Q: A phenylalanine sits in one of this target's helices, the only aromatic residue at the binding site. What is the protein, and what is the binder?

A: The target is a plasmid stabilization protein from Verrucomicrobiota, possibly just one domain of it, and the binder is a nanobody. Every structure and binding effect here is inferred by computation, not observed.

Q: These are the sequences, each numbered consecutively rather than by an antibody scheme.

Target: MLPVVSHPEADEELEAAAQWYEQRQPELGETFLRDFEATLQRVIKNPQRWRLIQGNNRKLNFSRFPYAIVFSIESETIFIKAVMHLHRRPFYWKNRQ

Starting nanobody: QVQLQESGGGLVQAGGSLRLSCAASGSTSGILIMGWYRQAPGKEREFVAGILLEDTTRYADSVKGRFTISRDNDTVYLQMNSLKPEDTAVYYCAASSGFSLGSGFGADYWGQGTQVTVSS

This is the structural model for those sequences.
Amino acid sequence: MLPVVSHPEADEELEAAAQWYEQRQPELGETFLRDFEATLQRVIKNPQRWRLIQGNNRKLNFSRFPYAIVFSIESETIFIKAVMHLHRRPFYWKNRQ
Amino acid sequence: QVQLQESGGGLVQAGGSLRLSCAASGSTSGILIMGWYRQAPGKEREFVAGILLEDTTRYADSVKGRFTISRDNDTVYLQMNSLKPEDTAVYYCAASSGFSLGSGFGADYWGQGTQVTVSS
């Protein structure tokens, strides 16, 4: 099982999105986090299943929310680059190291 | 706003087994990682084991093959087999809302600790 490492900006995106949804409706932030958890589990289970979208980066969409996990597999580590809203400028995360 | 309560520590002979438990209470939604650290007298606190989500686990090299971490919702367990005197330490439950789990994790919450003593 591969280690999971996240970029600090991906951590910030997750927290900000969860807070935003919770402010709109009670428990909506929690629902968003559960969708994230399910999506992250799918990445971890078979990280190479998901096609490359740019360079060595891959994307997996959430089931309910307009978000995706952007990640790469580097030196047998799953590196989470973004928790991306689907309507953001494409590839805004590409320079995250 | 999150409290962690350990149990299951004690005195055991070398080669024996112990099972630690840690229950999280309070505002536990969003806790993605739970795990264990330990601190022996005169040493730095060190990572023992962590679990991300339901079943993504990591272990310190010194305990791999002997210890098993598992999780049931807001309760995490550490099964410690083939215990050695060098496993003697205070074991701390830890939890995080982050999702980076490698050779450790950035803990947001800590328990009070439970003493494990392994006699030869």
């Amino acid at each position: 099982m591969l280690p999971v490492v996240s970029h600090p900006e991906a951590d910030e995106e997750l927290e900000a999105a969860a807070q935003w949804y919770e402010q709109r409706q009670p428990e909506l932030g929690e629902t968003f986090l559960r969708d994230f958890e399910a999506t992250l589990q799918r990445v971890i289970k078979n990280p190479q299943r998901w096609r490359l979208i740019q360079g060595n980066n891959r994307k997996l969409n959430f089931s309910r929310f307009p978000y995706a996990i952007v990640f790469s597999i580097e030196s047998e580590t799953i590196f989470i680059k973004a928790v991306m809203h689907l309507h953001r400028r494409p590839f805004y995360w590409k320079n995250r190291q | 706003q999150v409290q962690l309560q350990e149990s299951g520590g004690g005195l055991v002979q070398a080669g024996g087994s112990l099972r630690l438990s840690c229950a999280a209470s309070g505002s536990t939604s969003g806790i993605l990682i739970m795990g264990w650290y330990r601190q022996a007298p005169g040493k730095e606190r060190e990572f023992v084991a962590g679990i991300l989500l339901e079943d993504t686990t990591r272990y310190a090299d010194s305990v791999k093959g002997r210890f098993t971490i598992s999780r049931d919702n807001d309760t995490v367990y550490l099964q410690m087999n083939s215990l050695k005197p060098e496993d003697t330490a205070v074991y701390y439950c830890a939890a995080s809302s982050g999702f980076s789990l490698g050779s450790g994790f950035g803990a947001d919450y800590w328990g009070q600790g439970t003493q494990v003593t392994v006699s030869s």

How do they meet?

A: The nanobody's CDR2 lies against the target helix carrying that phenylalanine, Phe36. CDR3 runs along the target strand from Val4 to Ser6, with the binder's Leu101 hydrogen-bonded to Val4, backbone to backbone. This is the initial working design, and each trial mutates the working design and is compared with it.

Q: The first trial combines R58T and S100Y. What do the original residues touch?

A: Arg58 in CDR2 rests against the target's Pro3, and Ser100 in CDR3 hydrogen-bonds to both the backbone and side chain of the target's Ser6. Predicted binding is much weaker, with no reliable placement of the nanobody. Tyrosine may be too bulky beside the strand, but either mutation could be responsible.

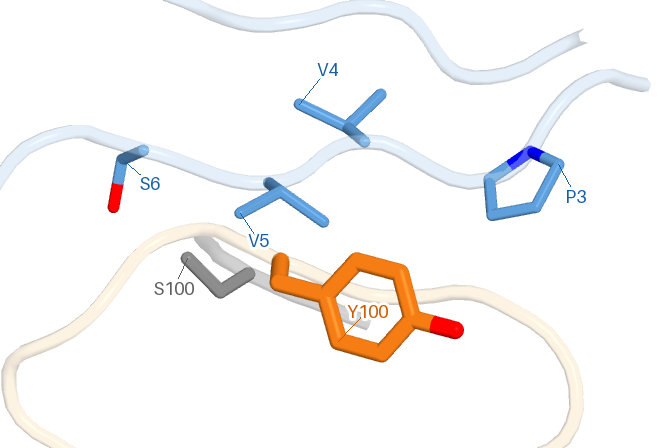
S100Y beside target residues Pro3 to Ser6, with the old side chain gray, the new one orange and the target's residues blue. In every panel, a dashed line is a polar contact in that particular model; some don't hold up in repeat predictions, and the text doesn't count them.

Q: What about D55S in CDR2?

A: Asp55 hydrogen-bonds to the target's Gln41. The variant is predicted to bind worse. Serine makes that bond too, so the contacts don't explain the loss.

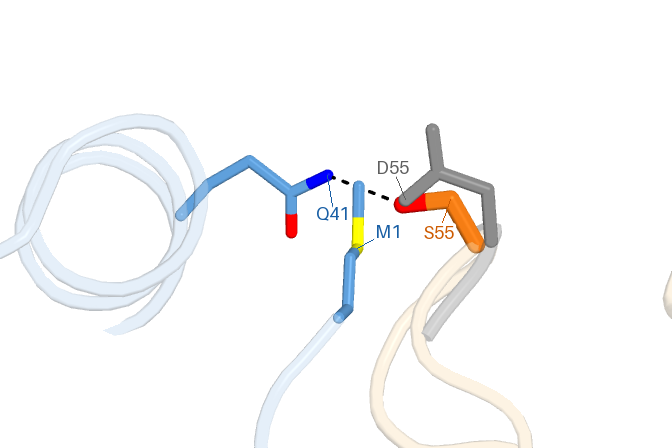
D55S with the target's Met1 and Gln41.

Q: And D55R together with T56I?

A: Beside Asp55 and its bond to Gln41, Thr56 touches the target's Met1 and Ile44. Predicted binding is far weaker, and no dependable complex emerges. One mutation reverses a charge and the other removes a hydroxyl, and this trial cannot separate their effects.

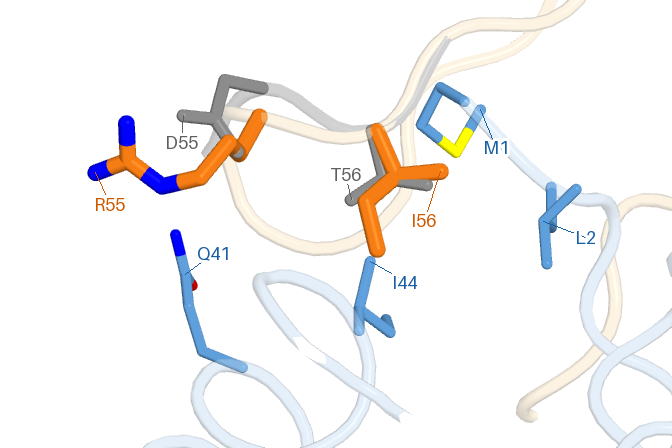
D55R and T56I with the target's Met1, Leu2, Gln41 and Ile44.

Q: Where does F99Q fall?

A: In CDR3, where Phe99 nestles among the target's Ser6, Asp11, Leu14, Phe36, Leu40 and Ile80. With glutamine, the nanobody is predicted to bind far worse, and its position becomes uncertain. That pocket is largely hydrophobic, so a polar amide would probably give up water without finding enough partners in return.

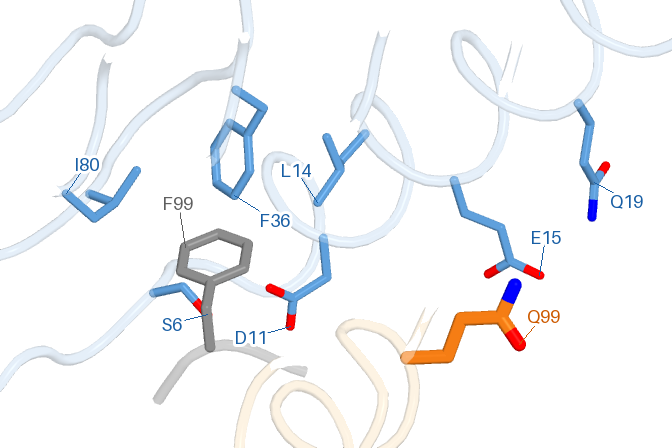
F99Q among the target's Ser6, Asp11, Leu14, Phe36 and Ile80.

Q: Next door is S100D. How does it fare?

A: It replaces the serine that hydrogen-bonds to the target's Ser6. Predicted binding is much weaker, and no trustworthy arrangement is found. Aspartate cannot donate a hydrogen bond as a hydroxyl does, and its charge may be unwelcome near the target's Asp11.

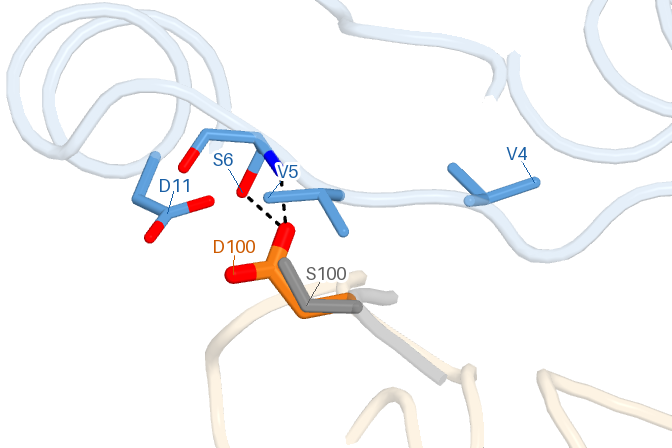
S100D with the target's Val4, Val5, Ser6 and Asp11.

Q: Suppose T56V and F99V go in together.

A: Thr56 lies against the target's Met1 and Ile44, while Phe99 occupies the pocket by Leu14 and Phe36. The pair is predicted to bind much worse, with no clear binding mode. Valine might be too short for the pocket, though the mutation at 56 could also contribute.

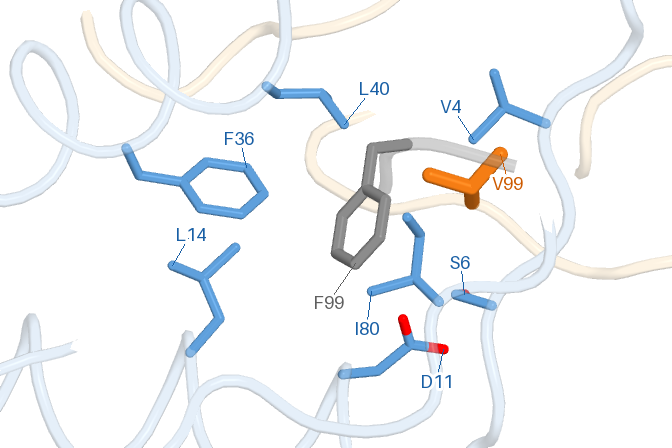
F99V with the target's Ser6, Leu14, Phe36, Leu40 and Ile80.

Q: What happens with L52T?

A: Leu52 in CDR2 contacts the target's Val4. Predicted binding is far weaker, and the nanobody has no settled position. The smaller, more polar threonine may give up hydrophobic packing that supports the loop.

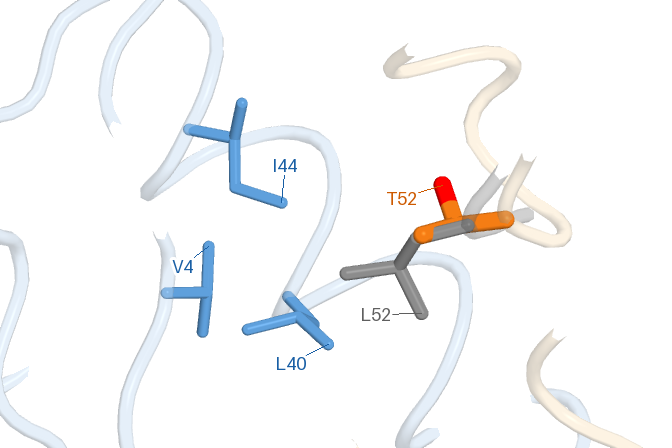
L52T near the target's Val4, Leu40 and Ile44.

Q: How about T56I with F99I?

A: Again these replace the threonine by the target's Met1 and Ile44 and the phenylalanine in the pocket. Predicted binding is stronger, and this becomes the working design. Ile56 lies along the target's Glu37, Leu40, Gln41 and Ile44, while Ile99 touches Ser6, Leu14 and Phe36. The binder's Glu54 gains a salt bridge to the target's Arg34. Its Asp55 loses the side-chain bond to Gln41 but now contacts Glu37, including through a backbone hydrogen bond. CDR2 seems to sit more snugly on the helix, though neither mutation can take the credit from this trial.

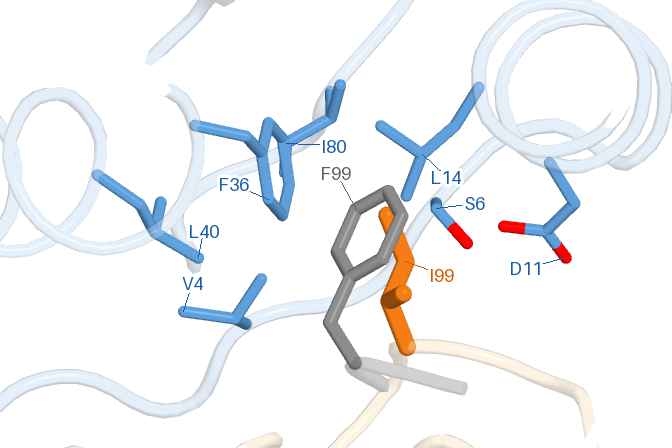
F99I with the target's Ser6, Leu14, Phe36, Leu40 and Ile80.

Q: What does D55R do alone on that design?

A: Asp55 now makes backbone hydrogen bonds with the target's Glu37 and Gln41, and its charge sits close to the like charge of Glu37. The arginine variant is predicted to bind far worse. The nanobody docks differently, with Arg55 against the target's Leu40. Reversing the charge looks attractive, but since serine also loses ground here, aspartate may help shape the loop.

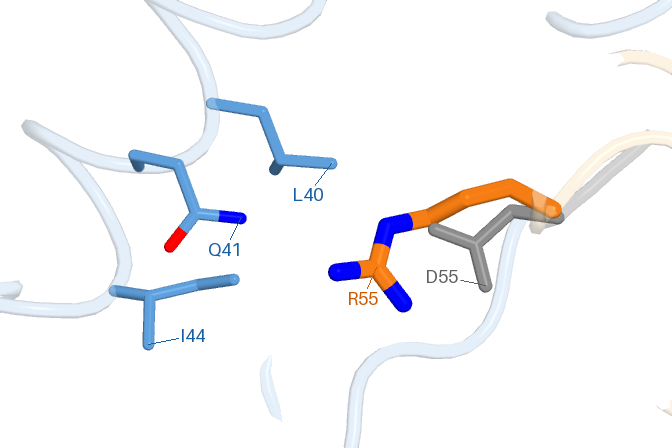
D55R with the target's Leu40, Gln41 and Ile44.

Q: And L52N?

A: Leu52 now only grazes the target's Glu37 and Leu40. Predicted binding is much weaker, with no convincing complex. Such light contact hardly explains it, but both polar replacements fare badly, suggesting that leucine supports CDR2 itself.

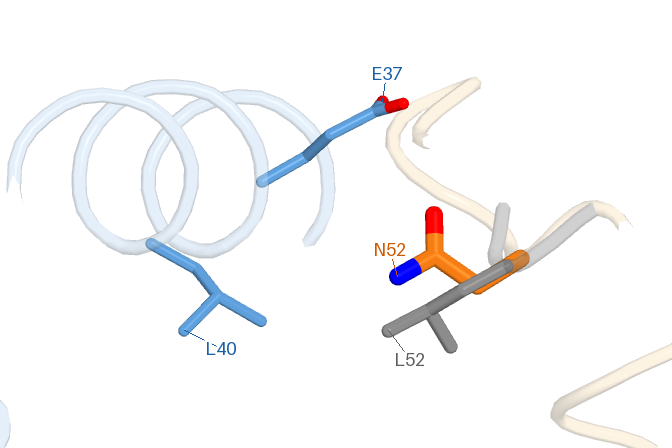
L52N near the target's Glu37 and Leu40.

Q: What about its neighbor, with L53W?

A: Leu53 presses against the target's Phe36 and Glu37. With tryptophan the design is predicted to bind far worse and cannot be placed reliably. The large indole probably lacks room against the helix.

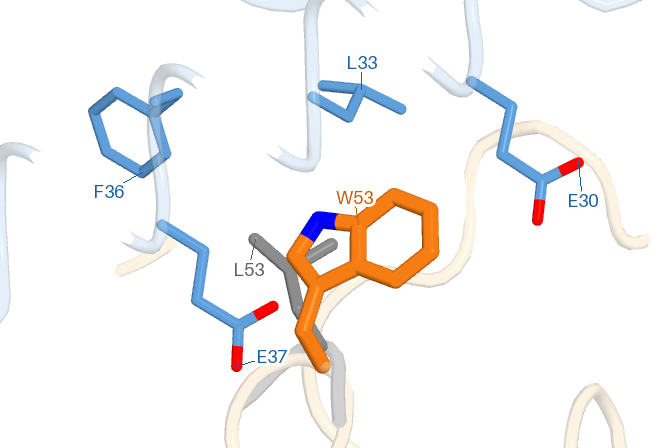
L53W with the target's Glu30, Leu33, Phe36 and Glu37.

Q: I56T restores the starting residue. What follows?

A: Ile56 covers the target's Glu37, Leu40, Gln41 and Ile44. Predicted binding is weaker with threonine. Thr56 hydrogen-bonds to Glu37 and Gln41, and the binder's Ser100 picks up contact with the target's Val5. However, the salt bridge from Glu54 to Arg34 disappears, as does the packing of Asp55 against Glu37. This isolates a benefit of Ile56, which stays. Its nonpolar contact seems to seat the loop better than threonine's hydrogen bonds do.

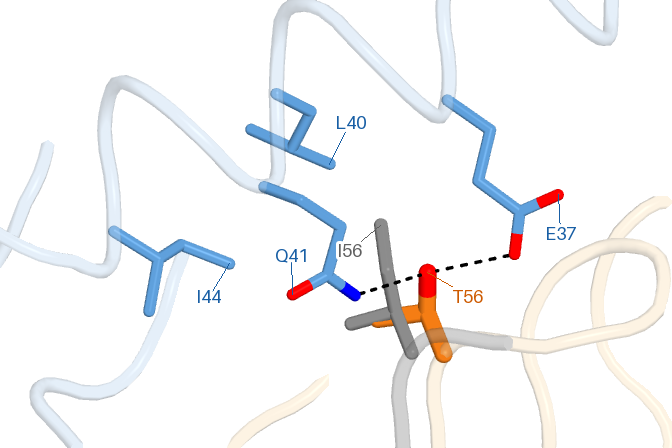
I56T with the target's Glu37, Leu40, Gln41 and Ile44.

Q: Take R58W with G102F.

A: Arg58 hydrogen-bonds to the backbone of the target's Leu2, and Gly102 in CDR3 just brushes the target's Pro3. Together the mutations make predicted binding far weaker, leaving the docking unresolved. Losing the arginine's bond, crowding the strand or losing glycine's flexibility could each matter.

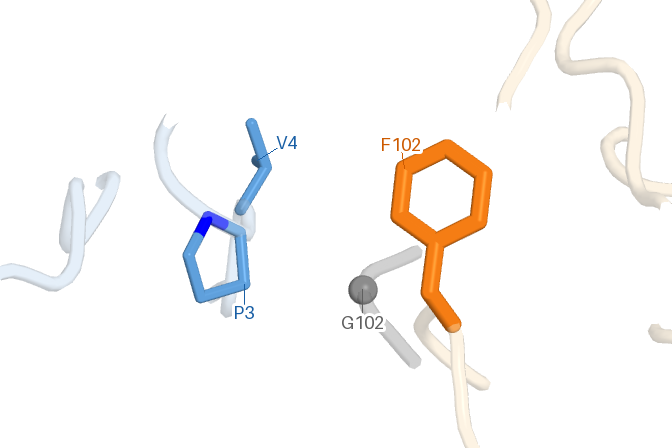
G102F beside the target's Pro3 and Val4.

Q: What do G98R and I99R do?

A: Gly98 in CDR3 lightly touches the target's Asp11, and Ile99 sits against Ser6, Leu14 and Phe36. This variant is predicted to bind much worse, without a dependable placement. Although the target has acidic residues nearby, a charge in the hydrophobic pocket is probably costly. The share due to G98R is unknown.

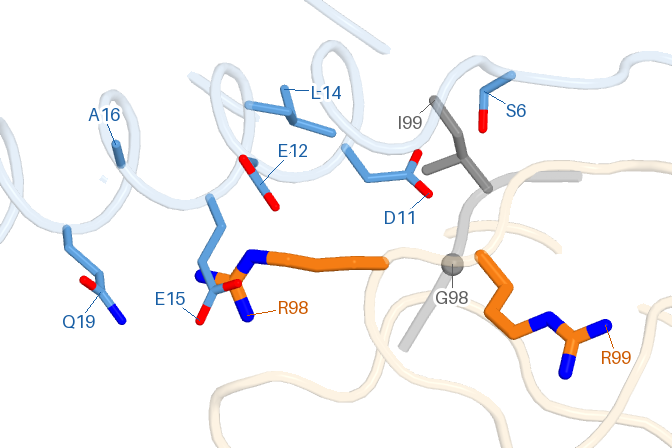
G98R and I99R near the target's Ser6, Asp11, Glu12, Leu14 and Glu15.

Q: And E54L in CDR2?

A: Glu54 forms the salt bridge with the target's Arg34 and a backbone hydrogen bond with Glu37. Predicted binding is far weaker, and the complex is poorly defined. Leucine cannot pair with arginine, so the lost charge is a likely cause.

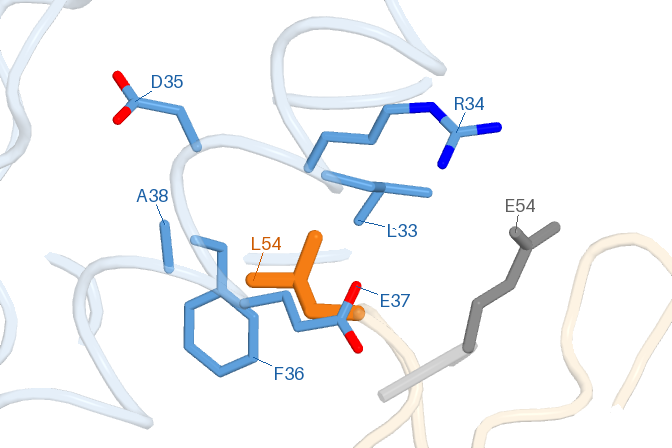
E54L along the target helix, including Arg34 and Glu37.

Q: How does L53I compare?

A: It replaces the leucine against the target's Phe36 and Glu37 with an isomer. The design is predicted to bind better, and Ile53 joins the working design. It keeps those contacts and also reaches the target's Leu33, as the binder's Leu32 in CDR1 now does, while Asp55 loses its backbone bond to Gln41. Branching nearer the backbone seems to fit the helix without tryptophan's bulk.

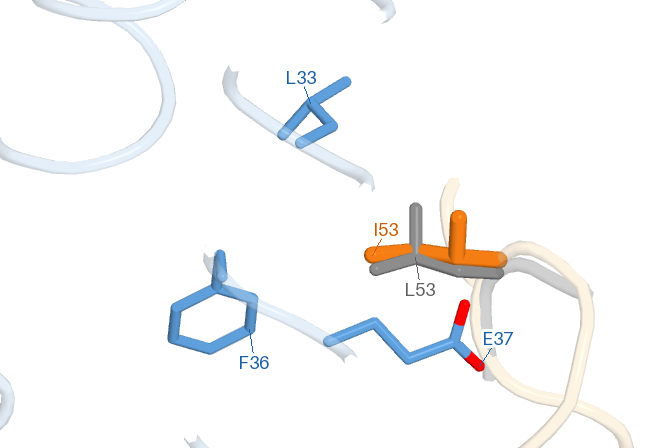
L53I with the target's Leu33, Phe36 and Glu37.

Q: What about L32D with I99W?

A: Leu32 leans on the target's Leu33, and Ile99 on Ser6, Leu14 and Phe36. Predicted binding is much weaker. The nanobody moves to a different position, where Asp32 hydrogen-bonds to the target's Tyr21 and His85 and contacts Pro66, while Trp99 only skims His85. An overfilled pocket or a charge beside Leu33 could each displace it.

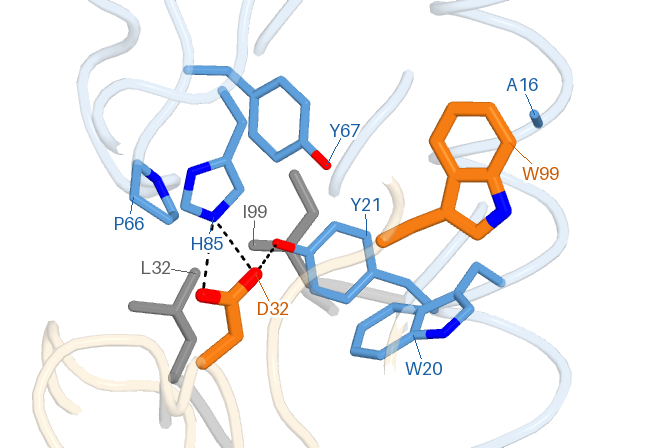
L32D and I99W with the target's Trp20, Tyr21, Pro66 and His85.

Q: Which design comes out best overall?

A: The one carrying L53I, T56I and F99I. It is predicted to bind far better than the start, and its modelled interface is confident.

Its sequence is: QVQLQESGGGLVQAGGSLRLSCAASGSTSGILIMGWYRQAPGKEREFVAGILIEDITRYADSVKGRFTISRDNDTVYLQMNSLKPEDTAVYYCAASSGISLGSGFGADYWGQGTQVTVSS

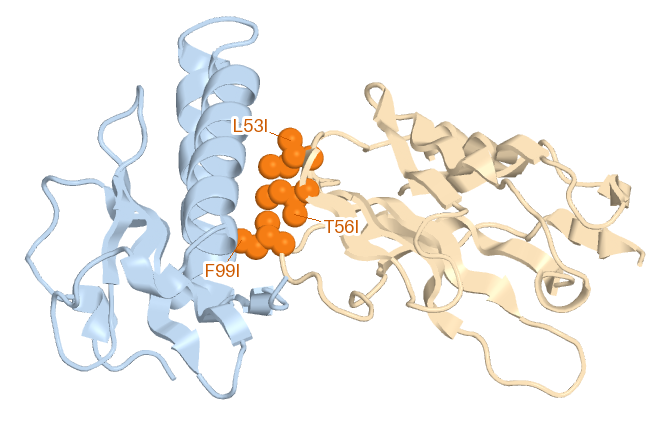
The final complex, with the target pale blue, the binder pale orange and the side chains that differ from the start as orange spheres.

Q: So what does this target want from a binder?

A: The predictions favor medium-sized hydrophobic side chains against its helices. That means isoleucine at binder position 53 by the target's Leu33 and Phe36, and at 56 by Leu40 and Ile44. Position 99, facing Leu14 and Phe36, accommodates phenylalanine or isoleucine, and the isoleucine's own benefit is never isolated. Leucine is favored at 52 over smaller polar residues.

Around that core, the predictions favor keeping the binder's Glu54 paired with the target's Arg34, and keeping Asp55 despite the nearby Glu37. Along the target's N-terminal stretch, the best design holds Leu2 with Arg58, Val4 with the backbone of Leu101, and Ser6 with the small hydroxyl side chain of Ser100.

They disfavor glutamine at 99, aspartate at 100, tryptophan at 53, leucine at 54, and serine or arginine at 55. Bulky or charged replacements at 32, 58, 98, 99, 100 and 102 also look risky, though most appear only in pairs, so the blame is less certain.